Designing a small binder for a bacterial DUF4258 protein

How can a small protein grip a surface where greasy side chains lie among acidic ones? That is the problem posed by this site on a bacterial DUF4258 domain-containing protein. Exposed leucine, valine and proline offer nonpolar packing, while nearby aspartates and glutamates are costly to bury without polar partners. Nothing here was measured: all structures and binding effects are computed.

The target sequence: MKAPKLGRQELLNRVSLALTTGEYRILPHARQRCSERDVSLPDIEVVLEQGHHVPRRDRYDERLFNWSYCFEGQSVDGMPLRVIVAFEGWMLVVTVVRLGGGLEG

The starting design, a 94-residue minibinder that meets the target with a beta sheet: GLLIILTIKLKDGNRFYVIFRTLPIGGDNKLLVNVRIFRYAKGNPDYFYSLREIVPRNEDEKIKEILEDAIKLALELVKDDAEEVKLKIFNANQ

In silico complex, binder last:
Amino acid sequence: MKAPKLGRQELLNRVSLALTTGEYRILPHARQRCSERDVSLPDIEVVLEQGHHVPRRDRYDERLFNWSYCFEGQSVDGMPLRVIVAFEGWMLVVTVVRLGGGLEG
Amino acid sequence: GLLIILTIKLKDGNRFYVIFRTLPIGGDNKLLVNVRIFRYAKGNPDYFYSLREIVPRNEDEKIKEILEDAIKLALELVKDDAEEVKLKIFNANQ
């Protein structure tokens, strides 16, 4: 049986708490993407704090046996990013996508 | 809440960060204040300093003191290697 999807308010509460405490982990795939795209940890935090949830991009992740949730916003310096998070006790940053065409297509 | 990000760029190209964040709690009468100082690397961050404190919402001087102490510590950690210091302030909707 699949884990239930978090409601919007519970999702936002969990993200906010993780950001305030710093208690989250960046998974290996996301770390590699950050290195490739010159994305820093503050950029991820700004997107999760100041950006918006994009429910249509939420997906059930069979590897995690749980839902992933999509947030989009701008980095510290205004570069548009997509940040995917999931929860396994802690908040996990699953991947990061740099948007915006040839800097993002 | 309040989010402040201090970025200290070093002469060798490395960066130190101070993240200062507040979250209203207790029916908005208190703030959970978190300060983290770290260097971003390929792994998960290793924090040189991490503080979590609950402060009455109307004690602005205490909040200012926490922020000033964190900035002072970060500058002490980098000593004279700092090349550029940038500060950004973000306000979250309450």

Target residues are always marked as such, and all others are the binder's. Each variant is built on and compared with the baseline, the best design so far.

Q: What do Y40R, P45Q, Y47H and N91V do? Y40 packs against target L41, P45 grazes it, N91 grazes target Q50, and Y47 has no steady contact.

A: Together they are predicted to be neutral, so the baseline stays. R40 forms a salt bridge with target D38 and Q45 hydrogen-bonds to the target L41 backbone. R36, however, loses its bond to the target L19 backbone, which may offset these gains.

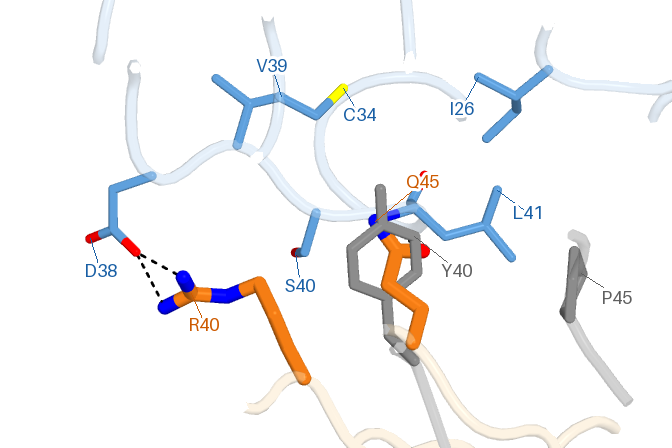
Y40R and P45Q near target D38, S40 and L41, with old side chains gray, new ones orange and target residues blue. These views use one predicted model apiece and draw its polar contacts as dashes; the text counts only contacts that most of the models share.

Q: How about I19V, R36A, N44Q and E84S? R36 pairs with target E45 and bonds to the target L19 backbone. I19 brushes target L41, P42 and E45, N44 brushes target R31, and E84 lacks a steady partner.

A: Computed binding goes down, and the variant is dropped. No reliable binding arrangement emerges. Losing the arginine's salt bridge is a plausible cause, though it is not tested alone.

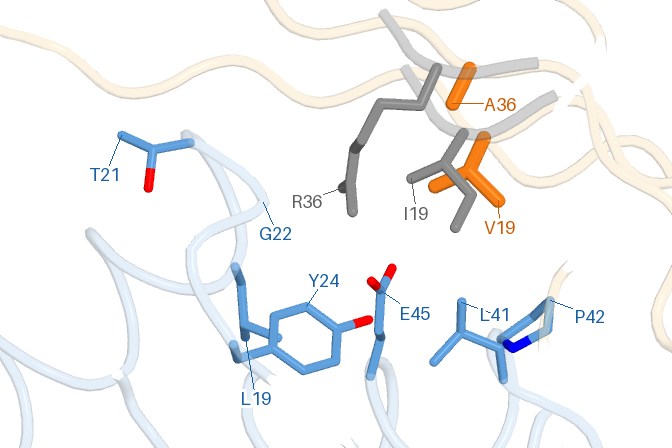
R36A and I19V near target L19, P42 and E45.

Q: What follows from R21L, L23I, N34S and R36M? R21 bridges to target E45 and E49, R36 to target E45, and L23 and N34 rest on target T20.

A: Predicted affinity is far lower, and none is kept. The model cannot place this variant with confidence. Two nonpolar replacements probably leave the target's glutamates without partners.

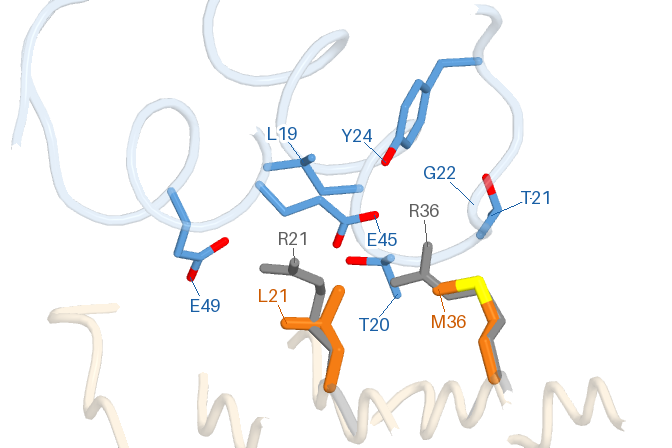
R21L and R36M near target T20, E45 and E49, with the variant laid onto the earlier design's pose.

Q: And I5K, Y17N and P45T? I5 and Y17 lie against target P42, Y17 also meets target S40, and P45 skims target L41.

A: The set is predicted to be strongly deleterious and is discarded. Its docking is again uncertain. Lysine and asparagine are likely poor cover for the nonpolar ring of target P42.

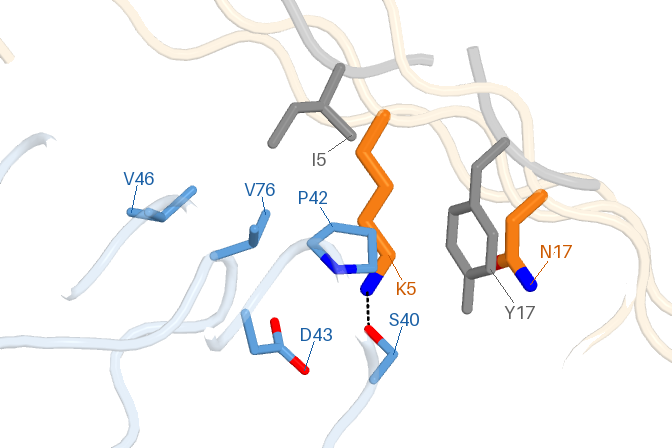
I5K and Y17N near target S40, P42 and V76.

Q: What happens with R21H, N91V and Q94N? Besides its salt bridges, R21 contacts target L19 and T20. N91 grazes target Q50, and Q94 has no lasting contact.

A: Computed binding goes up, and all three enter the baseline. H21 keeps the packing and hydrogen-bonds to target E49, the V91 backbone bonds to target Q50, and L23 gains target S16 and L17. A compact polar ring may let the sheet sit closer, though the credit cannot be divided.

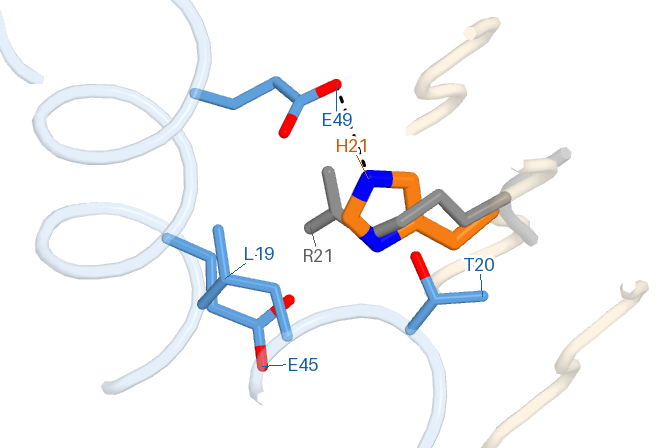
R21H near target L19, T20, E45 and E49.

Q: How do L3M, F38I and K88H fare? L3 covers target V46 and E49, F38 covers target L41 and P42, and K88 contacts target V76 and pairs with target D77.

A: Predicted affinity is higher, and the set is carried forward. Flexible M3 also reaches target E45, I38 stays on target L41, and H88 stays on target V76. The salt bridges from positions 88 and 52 disappear, while H21 and Y40 gain hydrogen bonds, so fit may matter more than those charges.

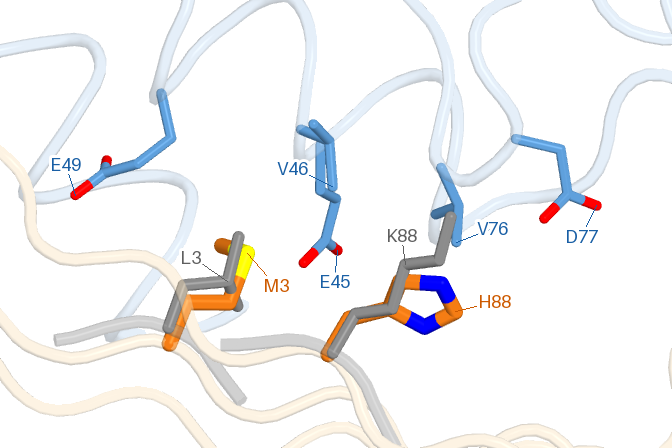
L3M and K88H near target E45, V46, E49, V76 and D77.

Q: What does P45D do alone? In this baseline, P45 has no steady target contact.

A: It is predicted to be beneficial and joins the baseline. D45 lies against target S40 and L41 and bonds to the target L41 backbone, while Y40 shifts its hydrogen bond to target D38. Q45 made a bond to the same backbone in a neutral variant, so the added packing may matter too.

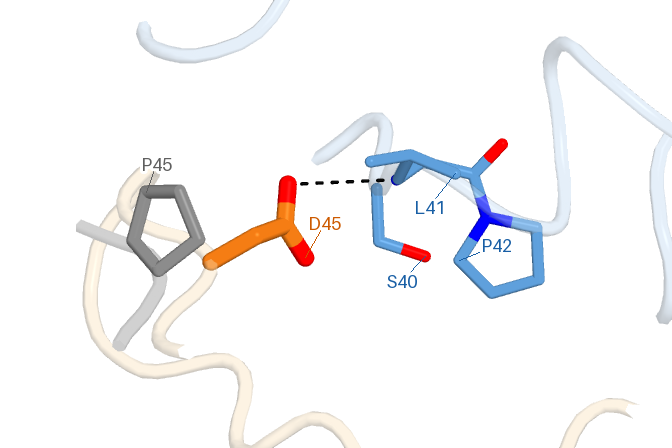
P45D near target S40, L41 and P42.

Q: What about F90Y? F90 sits against target V46 and Q50.

A: Computed binding is about the same, and the baseline is unchanged. Y90 touches the same residues, suggesting that the ring does the work and the hydroxyl adds little.

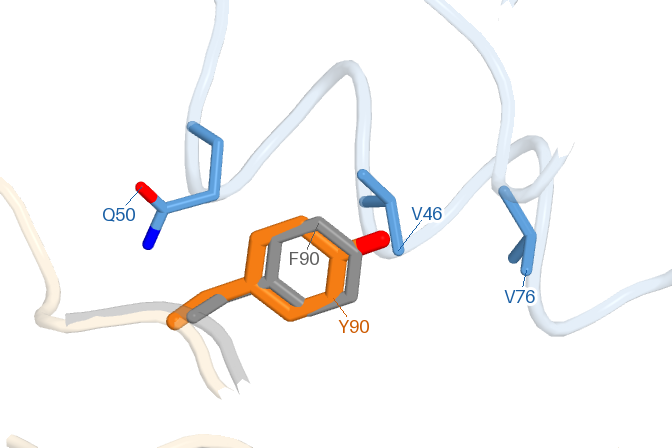
F90Y near target V46, Q50 and V76.

Q: What comes of I5L, Y17L, L32F and N34Y? I5 now touches target V76, and Y17 bonds to target S40 and covers target P42. L32 and N34 contact target T20, with N34 bonding to its backbone.

A: Predicted affinity is much lower, so the variant is set aside. No dependable complex is modelled. Two bulky rings may crowd target T20, and leucine cannot replace the hydrogen bond of Y17.

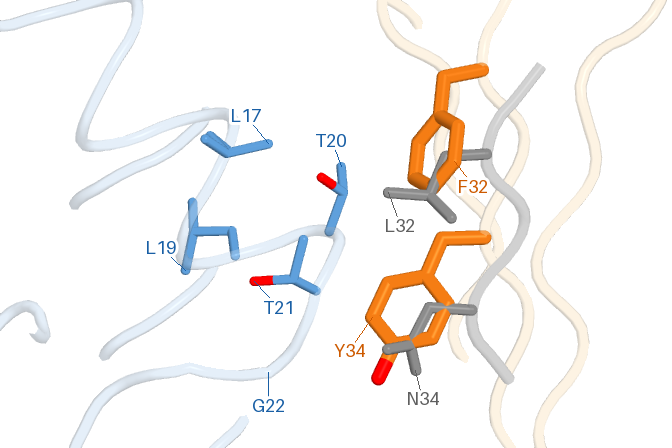
N34Y and L32F near target L19, T20 and T21.

Q: What is the effect of Y40H? Y40 hydrogen-bonds to target D38 and lies along target V39 and S40.

A: The mutation is predicted to be neutral and is not adopted. H40 packs less widely but retains the bond to target D38, which either polar ring seems able to supply.

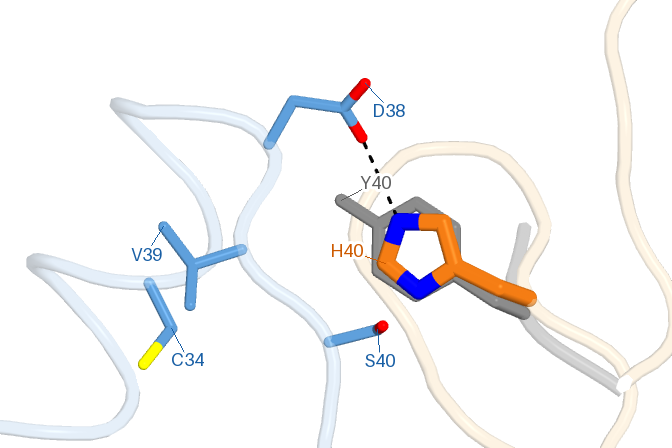
Y40H near target D38, V39 and S40.

Q: Consider L31Y, Y47I, R52I and F90Y. What results? L31 has no steady contact, Y47 touches target L41, R52 packs and bonds at target T21, and F90 covers target V46 and Q50.

A: Computed binding goes up, giving a new baseline. I52 still contacts target T21, while Y31 and I47 make no steady contact. Elsewhere, K9 pairs with target D77, I19 meets target E45, and H21 bonds to target E45. F90Y was neutral alone, so the other mutations probably contribute, perhaps by reseating the sheet.

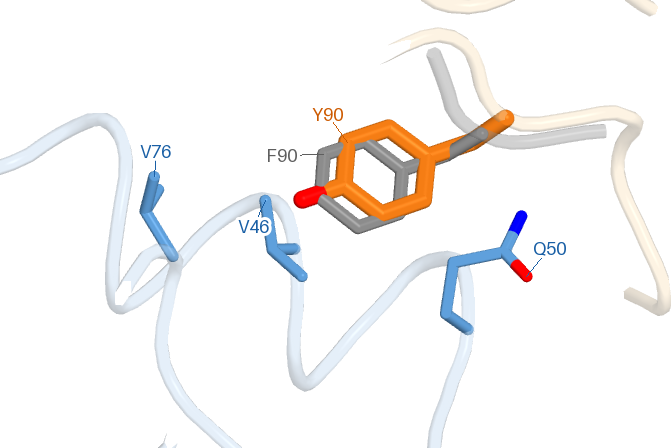
F90Y near target V46, Q50 and V76.

Q: How do R15K, Y17I and L32R compare? R15 pairs with target D38, Y17 engages target S40 and P42, and L32 rests on target T20.

A: They are predicted to be deleterious and are left out. K15 loses the salt bridge, and I17 keeps target P42 but loses target S40. R32 touches target T20 and T21, which apparently does not compensate.

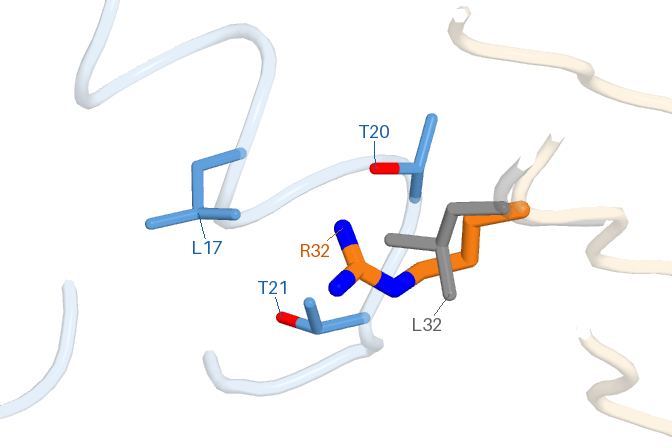
L32R near target L17, T20 and T21.

Q: What about H21N, I52Y, Y90L and N94E? H21 bonds to target E45, I52 touches target T21, and Y90 covers target V46 and Q50. N94 bonds to the backbone of target L48 and E49.

A: Computed binding goes down, and the baseline stands. Y52 and L90 keep their partners, but N21 and E94 lose those hydrogen bonds, and the K9 salt bridge goes too. These polar losses may explain the drop.

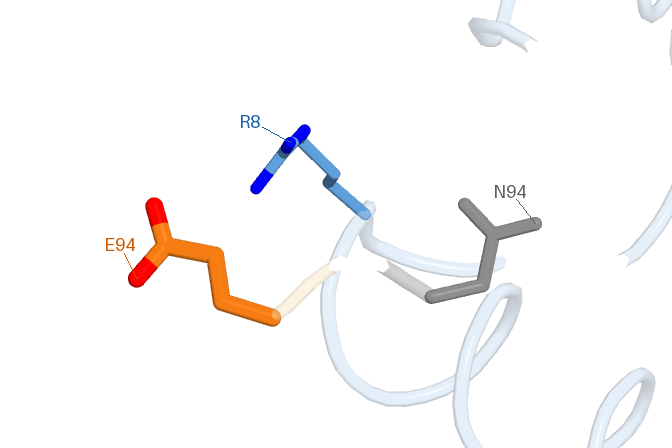
N94E near target R8, with the old binder laid onto the new pose.

Q: What do I5V, R39K and Y40H bring? I5 contacts target V76, R39 has no steady partner, and Y40 bonds to target D38.

A: Predicted affinity is essentially unchanged, and none is retained. V5 and H40 preserve those contacts. H88 gains a bond to the target V76 backbone, perhaps balanced by losses at K9 and N94.

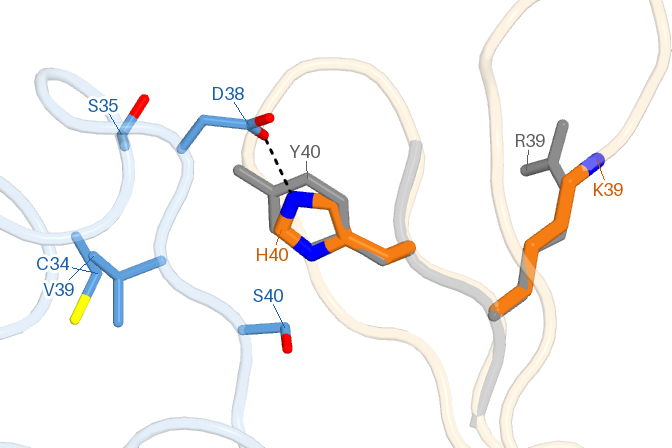
Y40H and R39K near target D38, V39 and S40.

Q: And G1N, I5V and A92S? G1 makes no lasting contact, I5 touches target V76, and A92 brushes target E49 and Q50.

A: Predicted affinity is higher, and this becomes the baseline. N1 hydrogen-bonds to target E49, V5 holds its contact, and H88 again bonds to the target V76 backbone. As I5V also appeared in a neutral variant, the new partner for the glutamate is an appealing but unproven explanation.

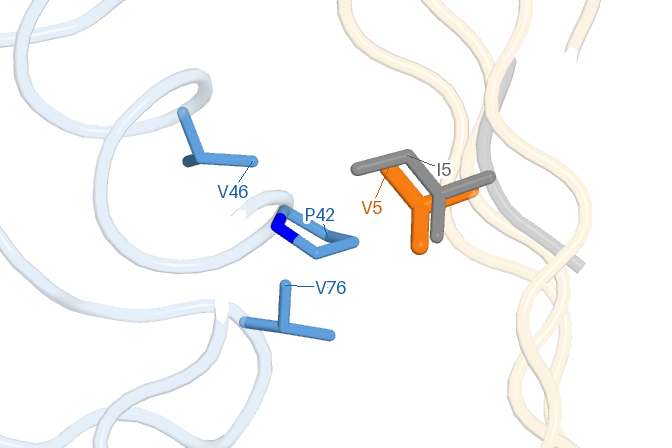
I5V near target P42, V46 and V76.

Q: What happens with M3F, L23I and V91T? M3 spans target E45, V46 and E49, L23 spans target S16, L17 and T20, and V91 skims target Q50.

A: The combination is predicted to be deleterious and is not kept. F3 adds target Q50, while I23 loses target S16. The contacts give no clear cause, though a rigid ring or a branch near the backbone may fit less well.

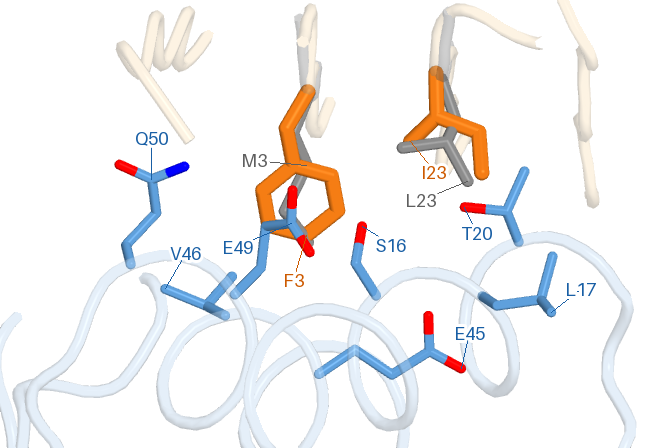
M3F and L23I near target S16, T20, V46 and E49.

Q: What of Y40H, F48L and L51V? Y40 bonds to target D38, while F48 and L51 have no steady target contact.

A: Computed binding holds level, leaving the baseline in place. H40 once more keeps the bond, and the other two positions remain out of contact, which probably explains the tolerance.

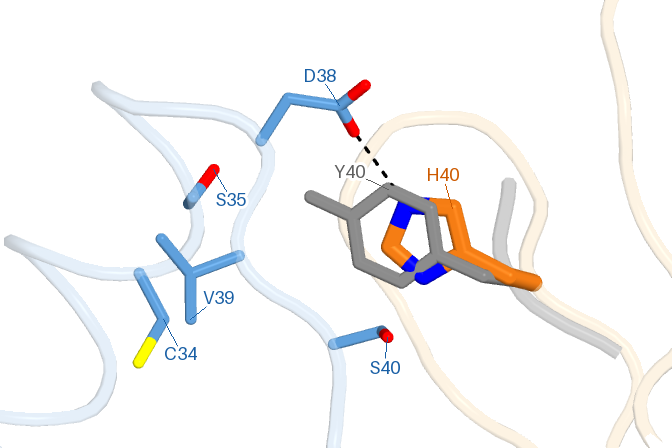
Y40H near target D38, V39 and S40.

Q: How do R36A, K42G and D45N fare? R36 pairs with target E45, K42 has no steady contact, and D45 engages target S40 and L41.

A: Predicted affinity is lower, and they are dropped. A36 makes no steady contact, and N45 keeps the backbone bond at target L41 but loses target S40. Every variant lacking R36 has fared worse, which points to its salt bridge, although other mutations always came with it.

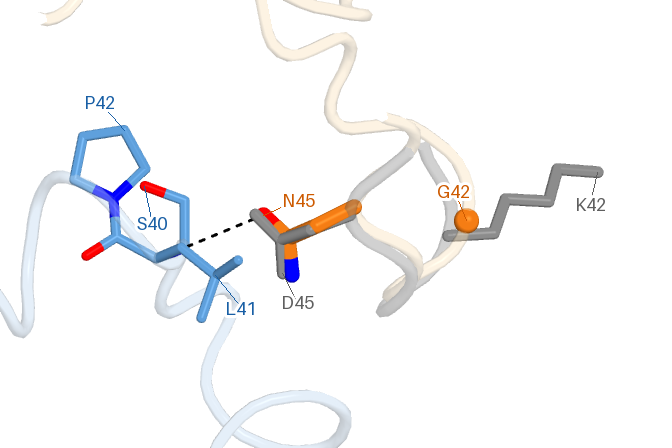
D45N and K42G near target S40, L41 and P42.

The best design overall is the baseline reached with G1N, I5V and A92S. It has a confidently modelled interface and far higher predicted affinity than the start.

Its sequence: NLMIVLTIKLKDGNRFYVIFHTLPIGGDNKYLVNVRIIRYAKGNDDIFYSLIEIVPRNEDEKIKEILEDAIKLALELVKDDAEEVKLHIYVSNN

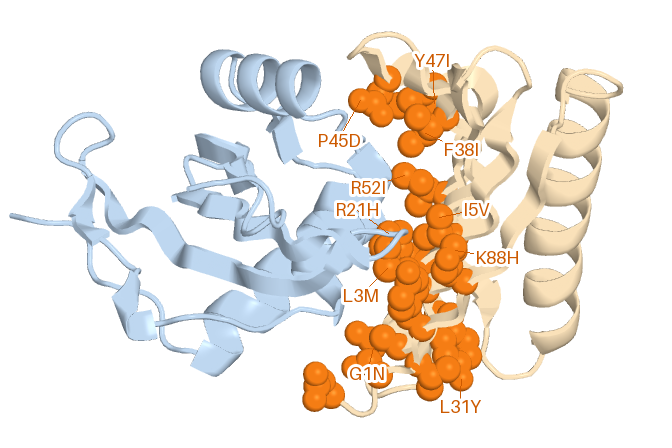
The final complex, with the target pale blue, the binder pale orange and side chains that differ from the start as orange spheres.

So what does this target want? The predictions favor nonpolar cover with well-placed polar partners around it. I19 and I38 cover target P42, M3 and an aromatic ring at 90 cover target V46, and V5 and H88 meet target V76. L23, L32 and N34 fit around target T20. For the acids, R36 and H21 serve target E45, N1 serves target E49, and R15 and a tyrosine or histidine at 40 serve target D38. Y17 and D45 combine packing with hydrogen bonds along target S40 to P42.

The predictions disfavor replacing R36 or Y17, putting lysine at 5, and adding bulky rings at 32 and 34, although all these lessons come from grouped mutations. Extra salt bridges alone are no guarantee of higher predicted affinity.